The binder covers a stretch of β-strands and loops on the molybdopterin synthase sulfur carrier subunit from an unclassified Candidatus Eisenbacteria bacterium. Much of this surface is hydrophobic, with some acidic side chains and an arginine contributed by a helix.

Target sequence: MRITVLFFAQARERAGRPSLALELPDGSRVADARAAIARRYPALEALWPHLALAVDGVLVSGDATLHTDAELALLPPVSGG

Starting antibody Fv: VH: QVQLVQSGAEVKKPGSSVKVSCKASGGNFDDFYLHWVRQAPGQGLEWIGRIVPLIDRINYNQKFKGRATITADKSTSTAYMELSSLRSEDTAVYYCARQEVFPTLIIEYWGQGTLVTVSS VL: QIQLTQSPSSLSASVGDRVTITCSASSSVRYVYWYQQKPGKAPKAWIYYTSNLQSGVPSRFSGSGSGTDYTLTISSLQPEDFATYYCQQYHSQPATFGGGTKVEIK

Predicted structure:
Amino acid sequence: MRITVLFFAQARERAGRPSLALELPDGSRVADARAAIARRYPALEALWPHLALAVDGVLVSGDATLHTDAELALLPPVSGG
Amino acid sequence: QVQLVQSGAEVKKPGSSVKVSCKASGGNFDDFYLHWVRQAPGQGLEWIGRIVPLIDRINYNQKFKGRATITADKSTSTAYMELSSLRSEDTAVYYCARQEVFPTLIIEYWGQGTLVTVSS
Amino acid sequence: QIQLTQSPSSLSASVGDRVTITCSASSSVRYVYWYQQKPGKAPKAWIYYTSNLQSGVPSRFSGSGSGTDYTLTISSLQPEDFATYYCQQYHSQPATFGGGTKVEIK
């Protein structure tokens, strides 16, 4: 299955792109996508403990199931706002 | 400071189209999602759709698919919602609303609303 | 599409009363959000993720629930709480809102 990864703010700077099309096995979870992204983008290593993850605009945990054409957002924390 | 400023009220005839604008200020236009919601007089809220400006991805409520067109112009930080083939039941206040990506991913800021009246 | 049914559609209560508004979903949702809307104004985010108060919301407000059944409670109603309250789900598109509960102060 194919998902779209969105890189926001500092994650965008470190990944060097706003988004990524990612292929995963059917039935993959958010944690599986995280592992695949981490392998491809080592520059994100320091951010991972602080990233929030969202699917289709809703905050999720790593055990949430992904669906075809899911939108997985990587959301670094920011002060204020 | 975050603000959403919408275009002014419009009076339209049945069968025509309307295009409502929503200018966002405060923050990076690529760092939030923008929603369109309408409210008919004396009625509740109805979701029309949303745009993800970062990648120009749009999702519509199926009820409006084929009639609603949501777009954004990043250079002016302005989103647009166009509704075609207007009917009297499309008379409503149209809101844009900003879903903050930081810190909570909630729909926090709303425009002032745009009244669209459809009458013959 | 997930329907949200609010109850009651309107109520009138005295200052100091405890007020409870219910929101029932047609199928299970992860979270419910609550908005306060005063006449002639846009909705304001009020409670997010079922139970978290937005900044500036008085502590007399609370939210609870899970699955299909959710509530907003005002422990001691105040005159400034006159408004219509909407629940909303965003778990599944399309996002949908409850029909609203109009709260009037006697």

Binder residues carry H: for the heavy chain or L: for the light chain, and unprefixed residues belong to the target. Numbering runs sequentially along each chain. All structures and outcomes here are computed rather than measured, so real binding may differ.

Round 1 applies H:Gln99Thr + H:Leu105Ile to the starting design, and the predicted interface becomes weaker. H:Gln99 hydrogen-bonds to the backbone of Gly57, a bond the shorter threonine does not make. H:Leu105 lies against Gly57, Val58, Leu59 and Leu75, whereas isoleucine, which branches closer to the backbone, keeps only Gly57.

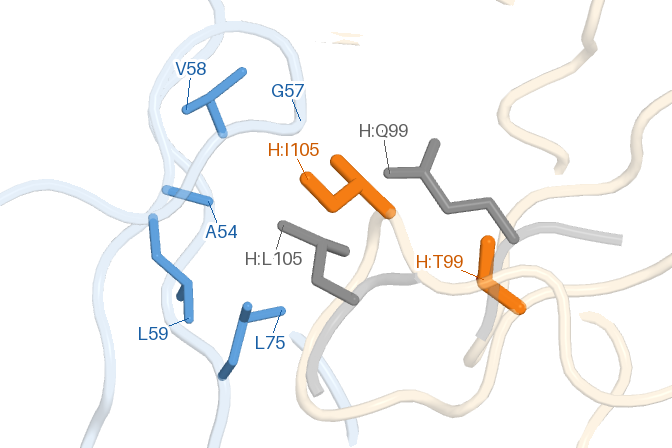
H:Gln99Thr + H:Leu105Ile, with old side chains in gray, new ones in orange, and target residues including Gly57, Val58, Leu59 and Leu75 in blue. Throughout, dashed lines are the polar contacts of just the one model drawn; the text counts only contacts that most of the models share.

In round 2, the H:Tyr33Ile + H:Leu54Tyr variant is predicted to engage the target far less strongly than the current lead, still the starting design. In the lead, H:Tyr33 rests on Phe8 and Gly57, and H:Leu54 sits among Leu6, Phe8, Arg12 and Pro18. The variant cannot be placed reliably on the target, so there are no new contacts to explain the drop.

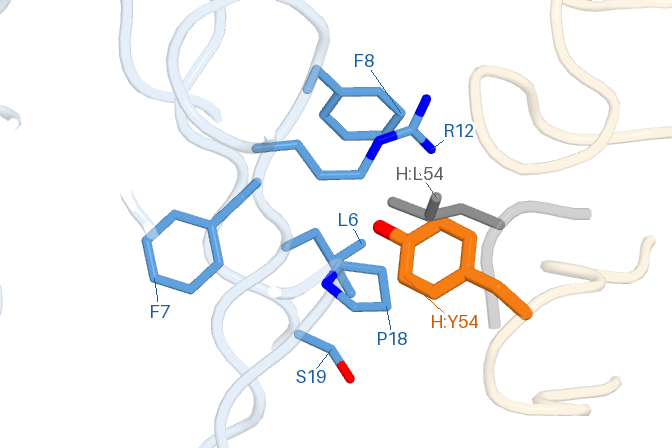
H:Leu54Tyr beside Leu6, Phe8, Arg12 and Pro18.

In round 3, H:Asp31Tyr + H:Arg57His pushes predicted binding downward. Tyrosine trades the salt bridge between H:Asp31 and Arg12 for packing against Phe8. Histidine still touches Glu71, but with a hydrogen bond in place of arginine's salt bridge. H:Tyr33 and H:Leu54 also lose Phe8, so the cost may lie in both charge pairing and packing.

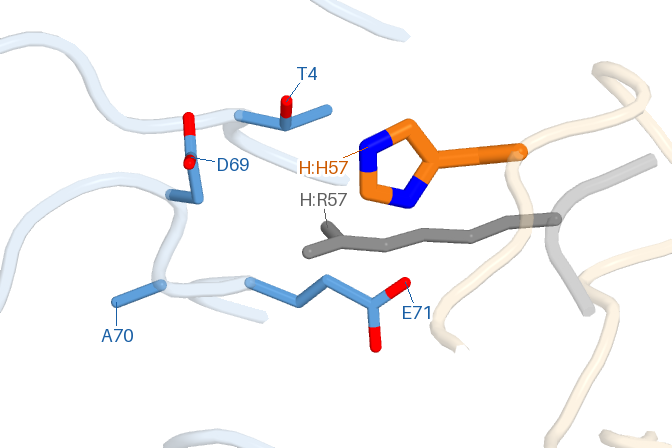
H:Arg57His beside Thr4, Asp69 and Glu71.

Under round 4's H:Leu54Tyr + H:Arg57Gln, the modelled interface becomes far weaker. Tyrosine keeps Phe8 and Pro18 but loses Leu6 and Arg12, suggesting that a rigid ring fits this patch poorly. Neutral glutamine hydrogen-bonds to Glu71 without replacing the salt bridge.

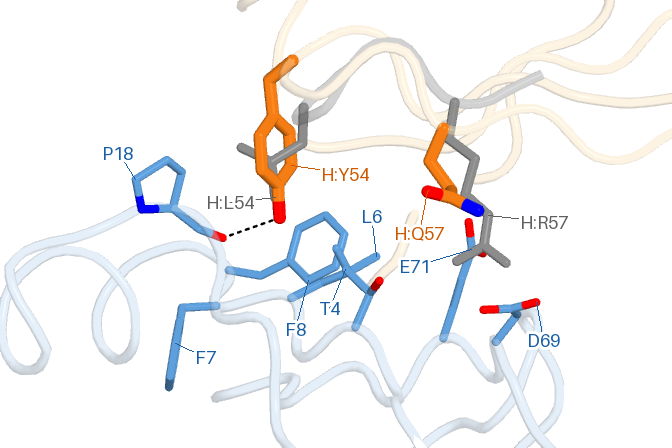
H:Leu54Tyr + H:Arg57Gln with Leu6, Phe8, Pro18 and Glu71.

In round 5, the H:Leu54Met + L:Gln93Arg variant is expected to engage the target more strongly than the current lead. Flexible methionine keeps leucine's partners and adds Phe7, while neighboring H:Ile55 gains Pro18 and Ser19. Where L:Gln93 has no lasting contact, arginine forms salt bridges with Asp56 and Glu71 and a hydrogen bond to the Asp69 backbone. Either edit could account for the gain, and both carry forward in the new lead.

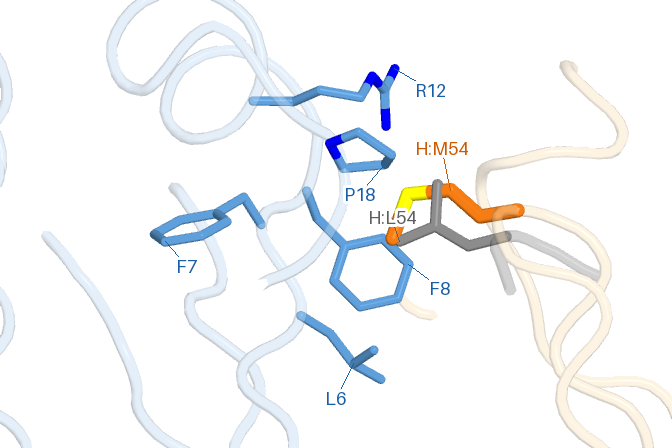
H:Leu54Met among Leu6, Phe7, Phe8, Arg12 and Pro18.

In round 6, H:Arg57Thr + L:Tyr31Leu lowers predicted binding. In the current lead, H:Arg57 pairs with Glu71 and hydrogen-bonds to Thr4 and the Asp69 backbone, whereas the short threonine only grazes Glu71. Leucine gives up the contact of L:Tyr31 with Val58, and L:Arg93 also loses its bridge to Glu71.

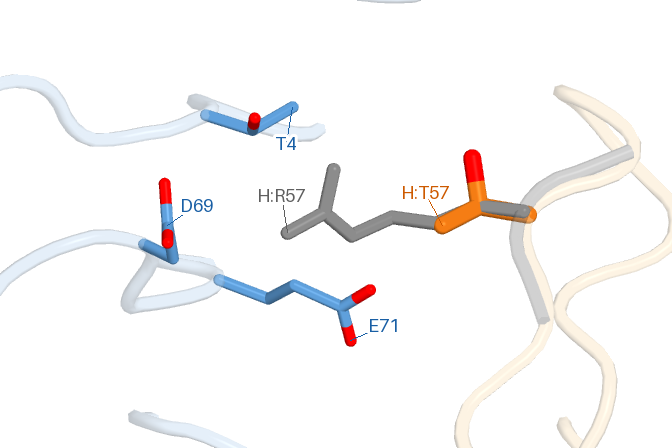
H:Arg57Thr near Thr4, Asp69 and Glu71.

Under H:Met54Leu + L:Arg93Asn in round 7, the computed interface weakens. The restored leucine misses Leu6 and Phe7, and asparagine makes none of arginine's links to the acidic residues. This agrees with round 5, but the two positions again change together, so their shares remain unknown.

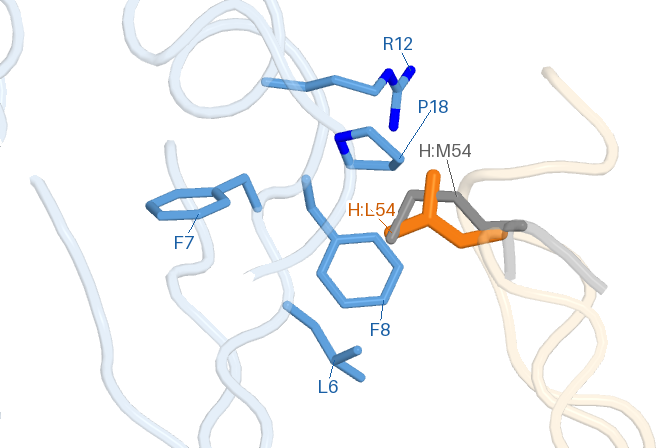
H:Met54Leu with Leu6, Phe7, Phe8, Arg12 and Pro18.

The round 8 variant, H:Leu105Asp + L:Tyr90Trp, is predicted to hold the target far less strongly than the current lead. Aspartate gains a hydrogen bond to the Leu59 backbone but abandons leucine's packing across Gly57, Val58, Leu59 and Leu75. Tryptophan touches Val58 as L:Tyr90 does. Placing a charge against a hydrophobic patch therefore seems the likelier cause.

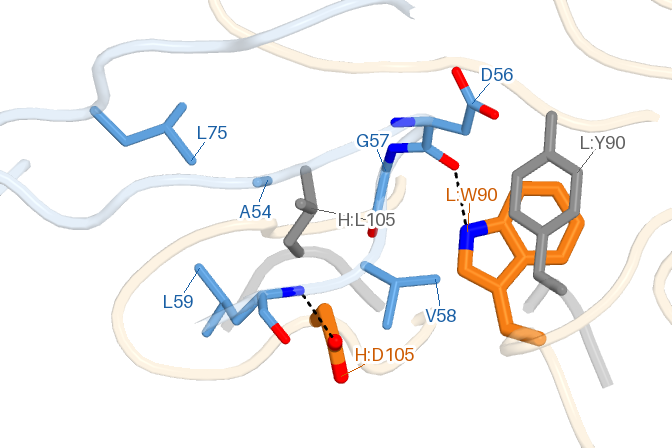
H:Leu105Asp + L:Tyr90Trp around Gly57, Val58, Leu59 and Leu75.

In round 9, H:Asp30Gln + H:Tyr33Asn sends predicted binding sharply downward. Neither new residue keeps a stable contact. H:Asp30 only brushes Phe8 and Arg12 to begin with, so losing the H:Tyr33 ring from Phe8 and Gly57 probably matters more. The disturbance extends to H:Met54, which loses Phe7 and Arg12.

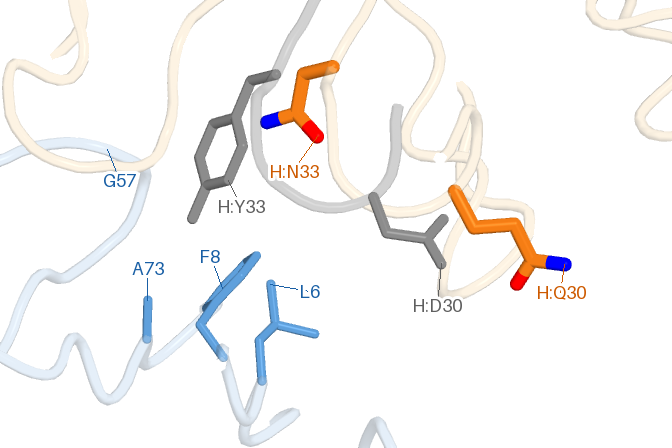
H:Asp30Gln + H:Tyr33Asn with Leu6, Phe8 and Gly57.

With H:Arg50His + H:Leu105Tyr in round 10, the interface is expected to become much weaker. The edits remove an arginine that pairs with Glu71 and put a bulky ring where leucine meets Val58 and its neighbors. Either could be costly, but the modelled complex is too uncertain to show what the new side chains do.

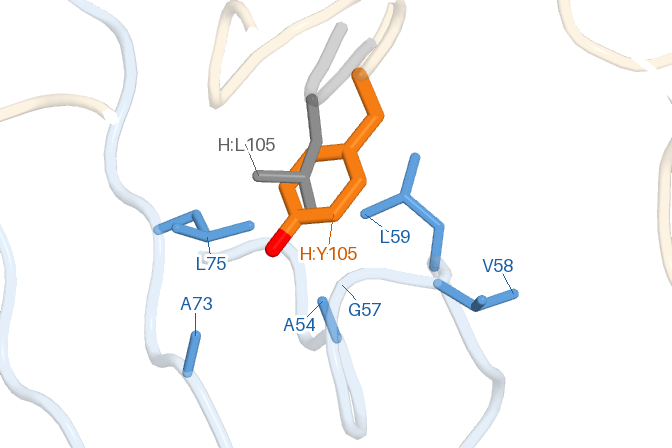
H:Leu105Tyr beside Gly57, Val58, Leu59 and Leu75.

In round 11, the H:Ile55Leu + L:Arg93Gly variant is predicted to engage the target far more weakly than the current lead. Leucine keeps Leu6 but exchanges Pro18 and Ser19 for Thr4. Glycine has no side chain to reach Asp56, Asp69 or Glu71, and its flexibility may also loosen the light-chain loop.

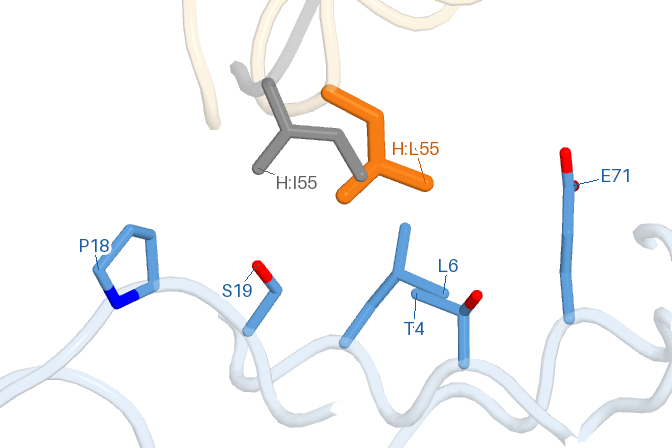
H:Ile55Leu among Thr4, Leu6, Pro18 and Ser19.

In round 12, H:Ile55Thr + L:Tyr33Asp moves computed binding downward. The smaller, more polar threonine retains Pro18 but loses Leu6 and Ser19. Aspartate drops the faint contact of L:Tyr33 with Val58, and its negative charge may be unwelcome near a partly acidic surface. The bridge from L:Arg93 to Glu71 also disappears.

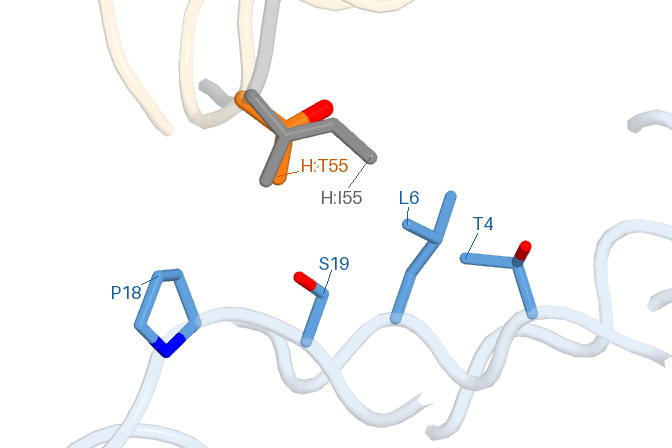
H:Ile55Thr near Thr4, Leu6, Pro18 and Ser19.

Under round 13's L:Tyr33Ile + L:Tyr90Phe, the predicted interface becomes neither clearly stronger nor weaker, and the current lead stays. Isoleucine loses the marginal contact with Val58, and phenylalanine only skims that residue where L:Tyr90 packs against it. These tyrosines appear replaceable, although new contacts between H:Asp31 and Ala9 may offset a small loss.

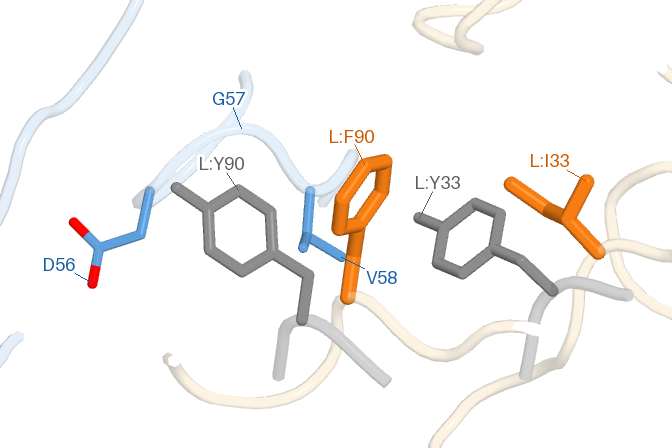
L:Tyr33Ile + L:Tyr90Phe beside Asp56, Gly57 and Val58.

In round 14, the H:Phe32Asn + H:Glu100Asp variant is expected to engage the target more strongly than the current lead, and both edits carry forward. Their own contacts do not explain this: neither old residue touches the target steadily, and of the new ones only asparagine brushes Phe8. The effect may come through loop shape, since adjacent H:Asp31 now packs against Phe8 and Ala9 and hydrogen-bonds to the Ala9 backbone. However, the Ala9 contacts also appear in round 13 without a net gain. The improvement comes even though L:Arg93 loses its bridge to Glu71.

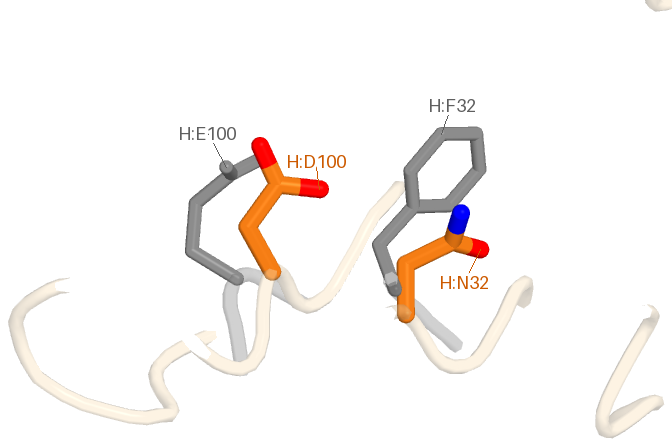
H:Phe32Asn + H:Glu100Asp, with no target residue close enough to be drawn.

In round 15, H:Asn28Asp + H:Tyr33Phe pushes predicted binding downward from the new lead. Phenylalanine keeps tyrosine's contacts with Leu6 and Phe8 but loses Gly57, which suggests a role for the hydroxyl group. Neither H:Asn28 nor its replacement has a steady contact, though the added charge could act indirectly.

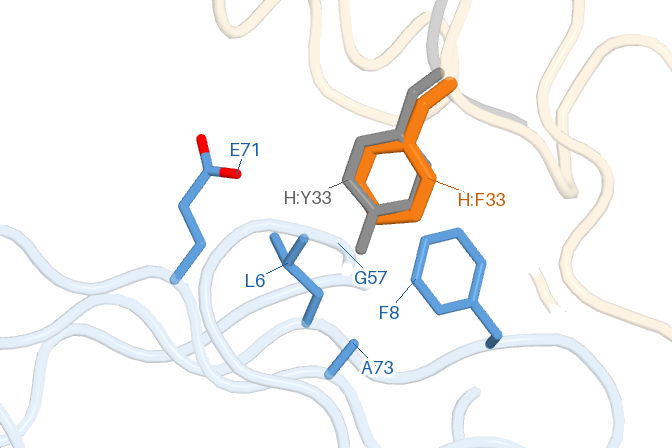
H:Tyr33Phe with Leu6, Phe8 and Gly57.

The best design overall comes from round 14 and carries H:Phe32Asn + H:Leu54Met + H:Glu100Asp + L:Gln93Arg. Its predicted binding is far better than that of the starting design, and its interface is modelled with confidence.

Final sequence: VH: QVQLVQSGAEVKKPGSSVKVSCKASGGNFDDNYLHWVRQAPGQGLEWIGRIVPMIDRINYNQKFKGRATITADKSTSTAYMELSSLRSEDTAVYYCARQDVFPTLIIEYWGQGTLVTVSS VL: QIQLTQSPSSLSASVGDRVTITCSASSSVRYVYWYQQKPGKAPKAWIYYTSNLQSGVPSRFSGSGSGTDYTLTISSLQPEDFATYYCQQYHSRPATFGGGTKVEIK

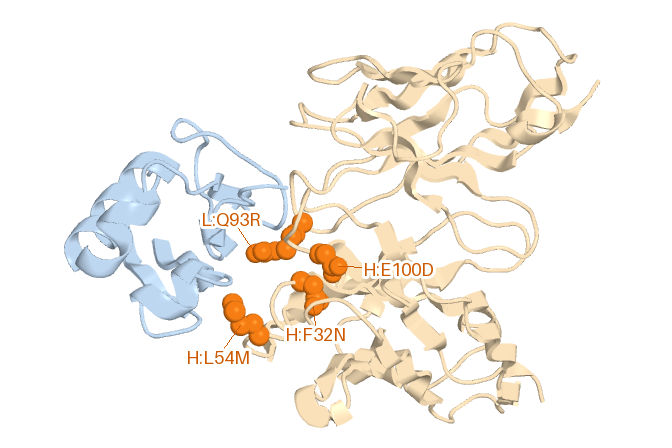
The whole final complex, with the target in pale blue, the binder in pale orange, and side chains that differ from the start as orange spheres.

The predictions favor hydrophobic side chains of well-matched shape. Around Leu6, Phe8 and Pro18, that means a flexible H:Met54, a branched H:Ile55 and an aromatic H:Tyr33 with its hydroxyl. Along Gly57 to Leu59, it means H:Leu105, supported by L:Tyr31 and by a hydrogen bond from H:Gln99 to the target backbone. H:Val101, H:Phe102 and L:Tyr49 add further packing, although no round tests them.

The predictions also favor complementary charges: H:Arg50, H:Arg57 and L:Arg93 facing the acidic group of Asp56, Asp69 and Glu71, and H:Asp31 facing Arg12. Small polar residues, H:Asn32 and H:Asp100, are favored together just outside the main contacts. Since every edit comes paired with another, advice on any single position is an inference. The changes to avoid appear to be shortening or neutralizing those arginines, replacing H:Met54 with tyrosine, trimming H:Tyr33, and exchanging H:Leu105 for a charged, aromatic or β-branched residue.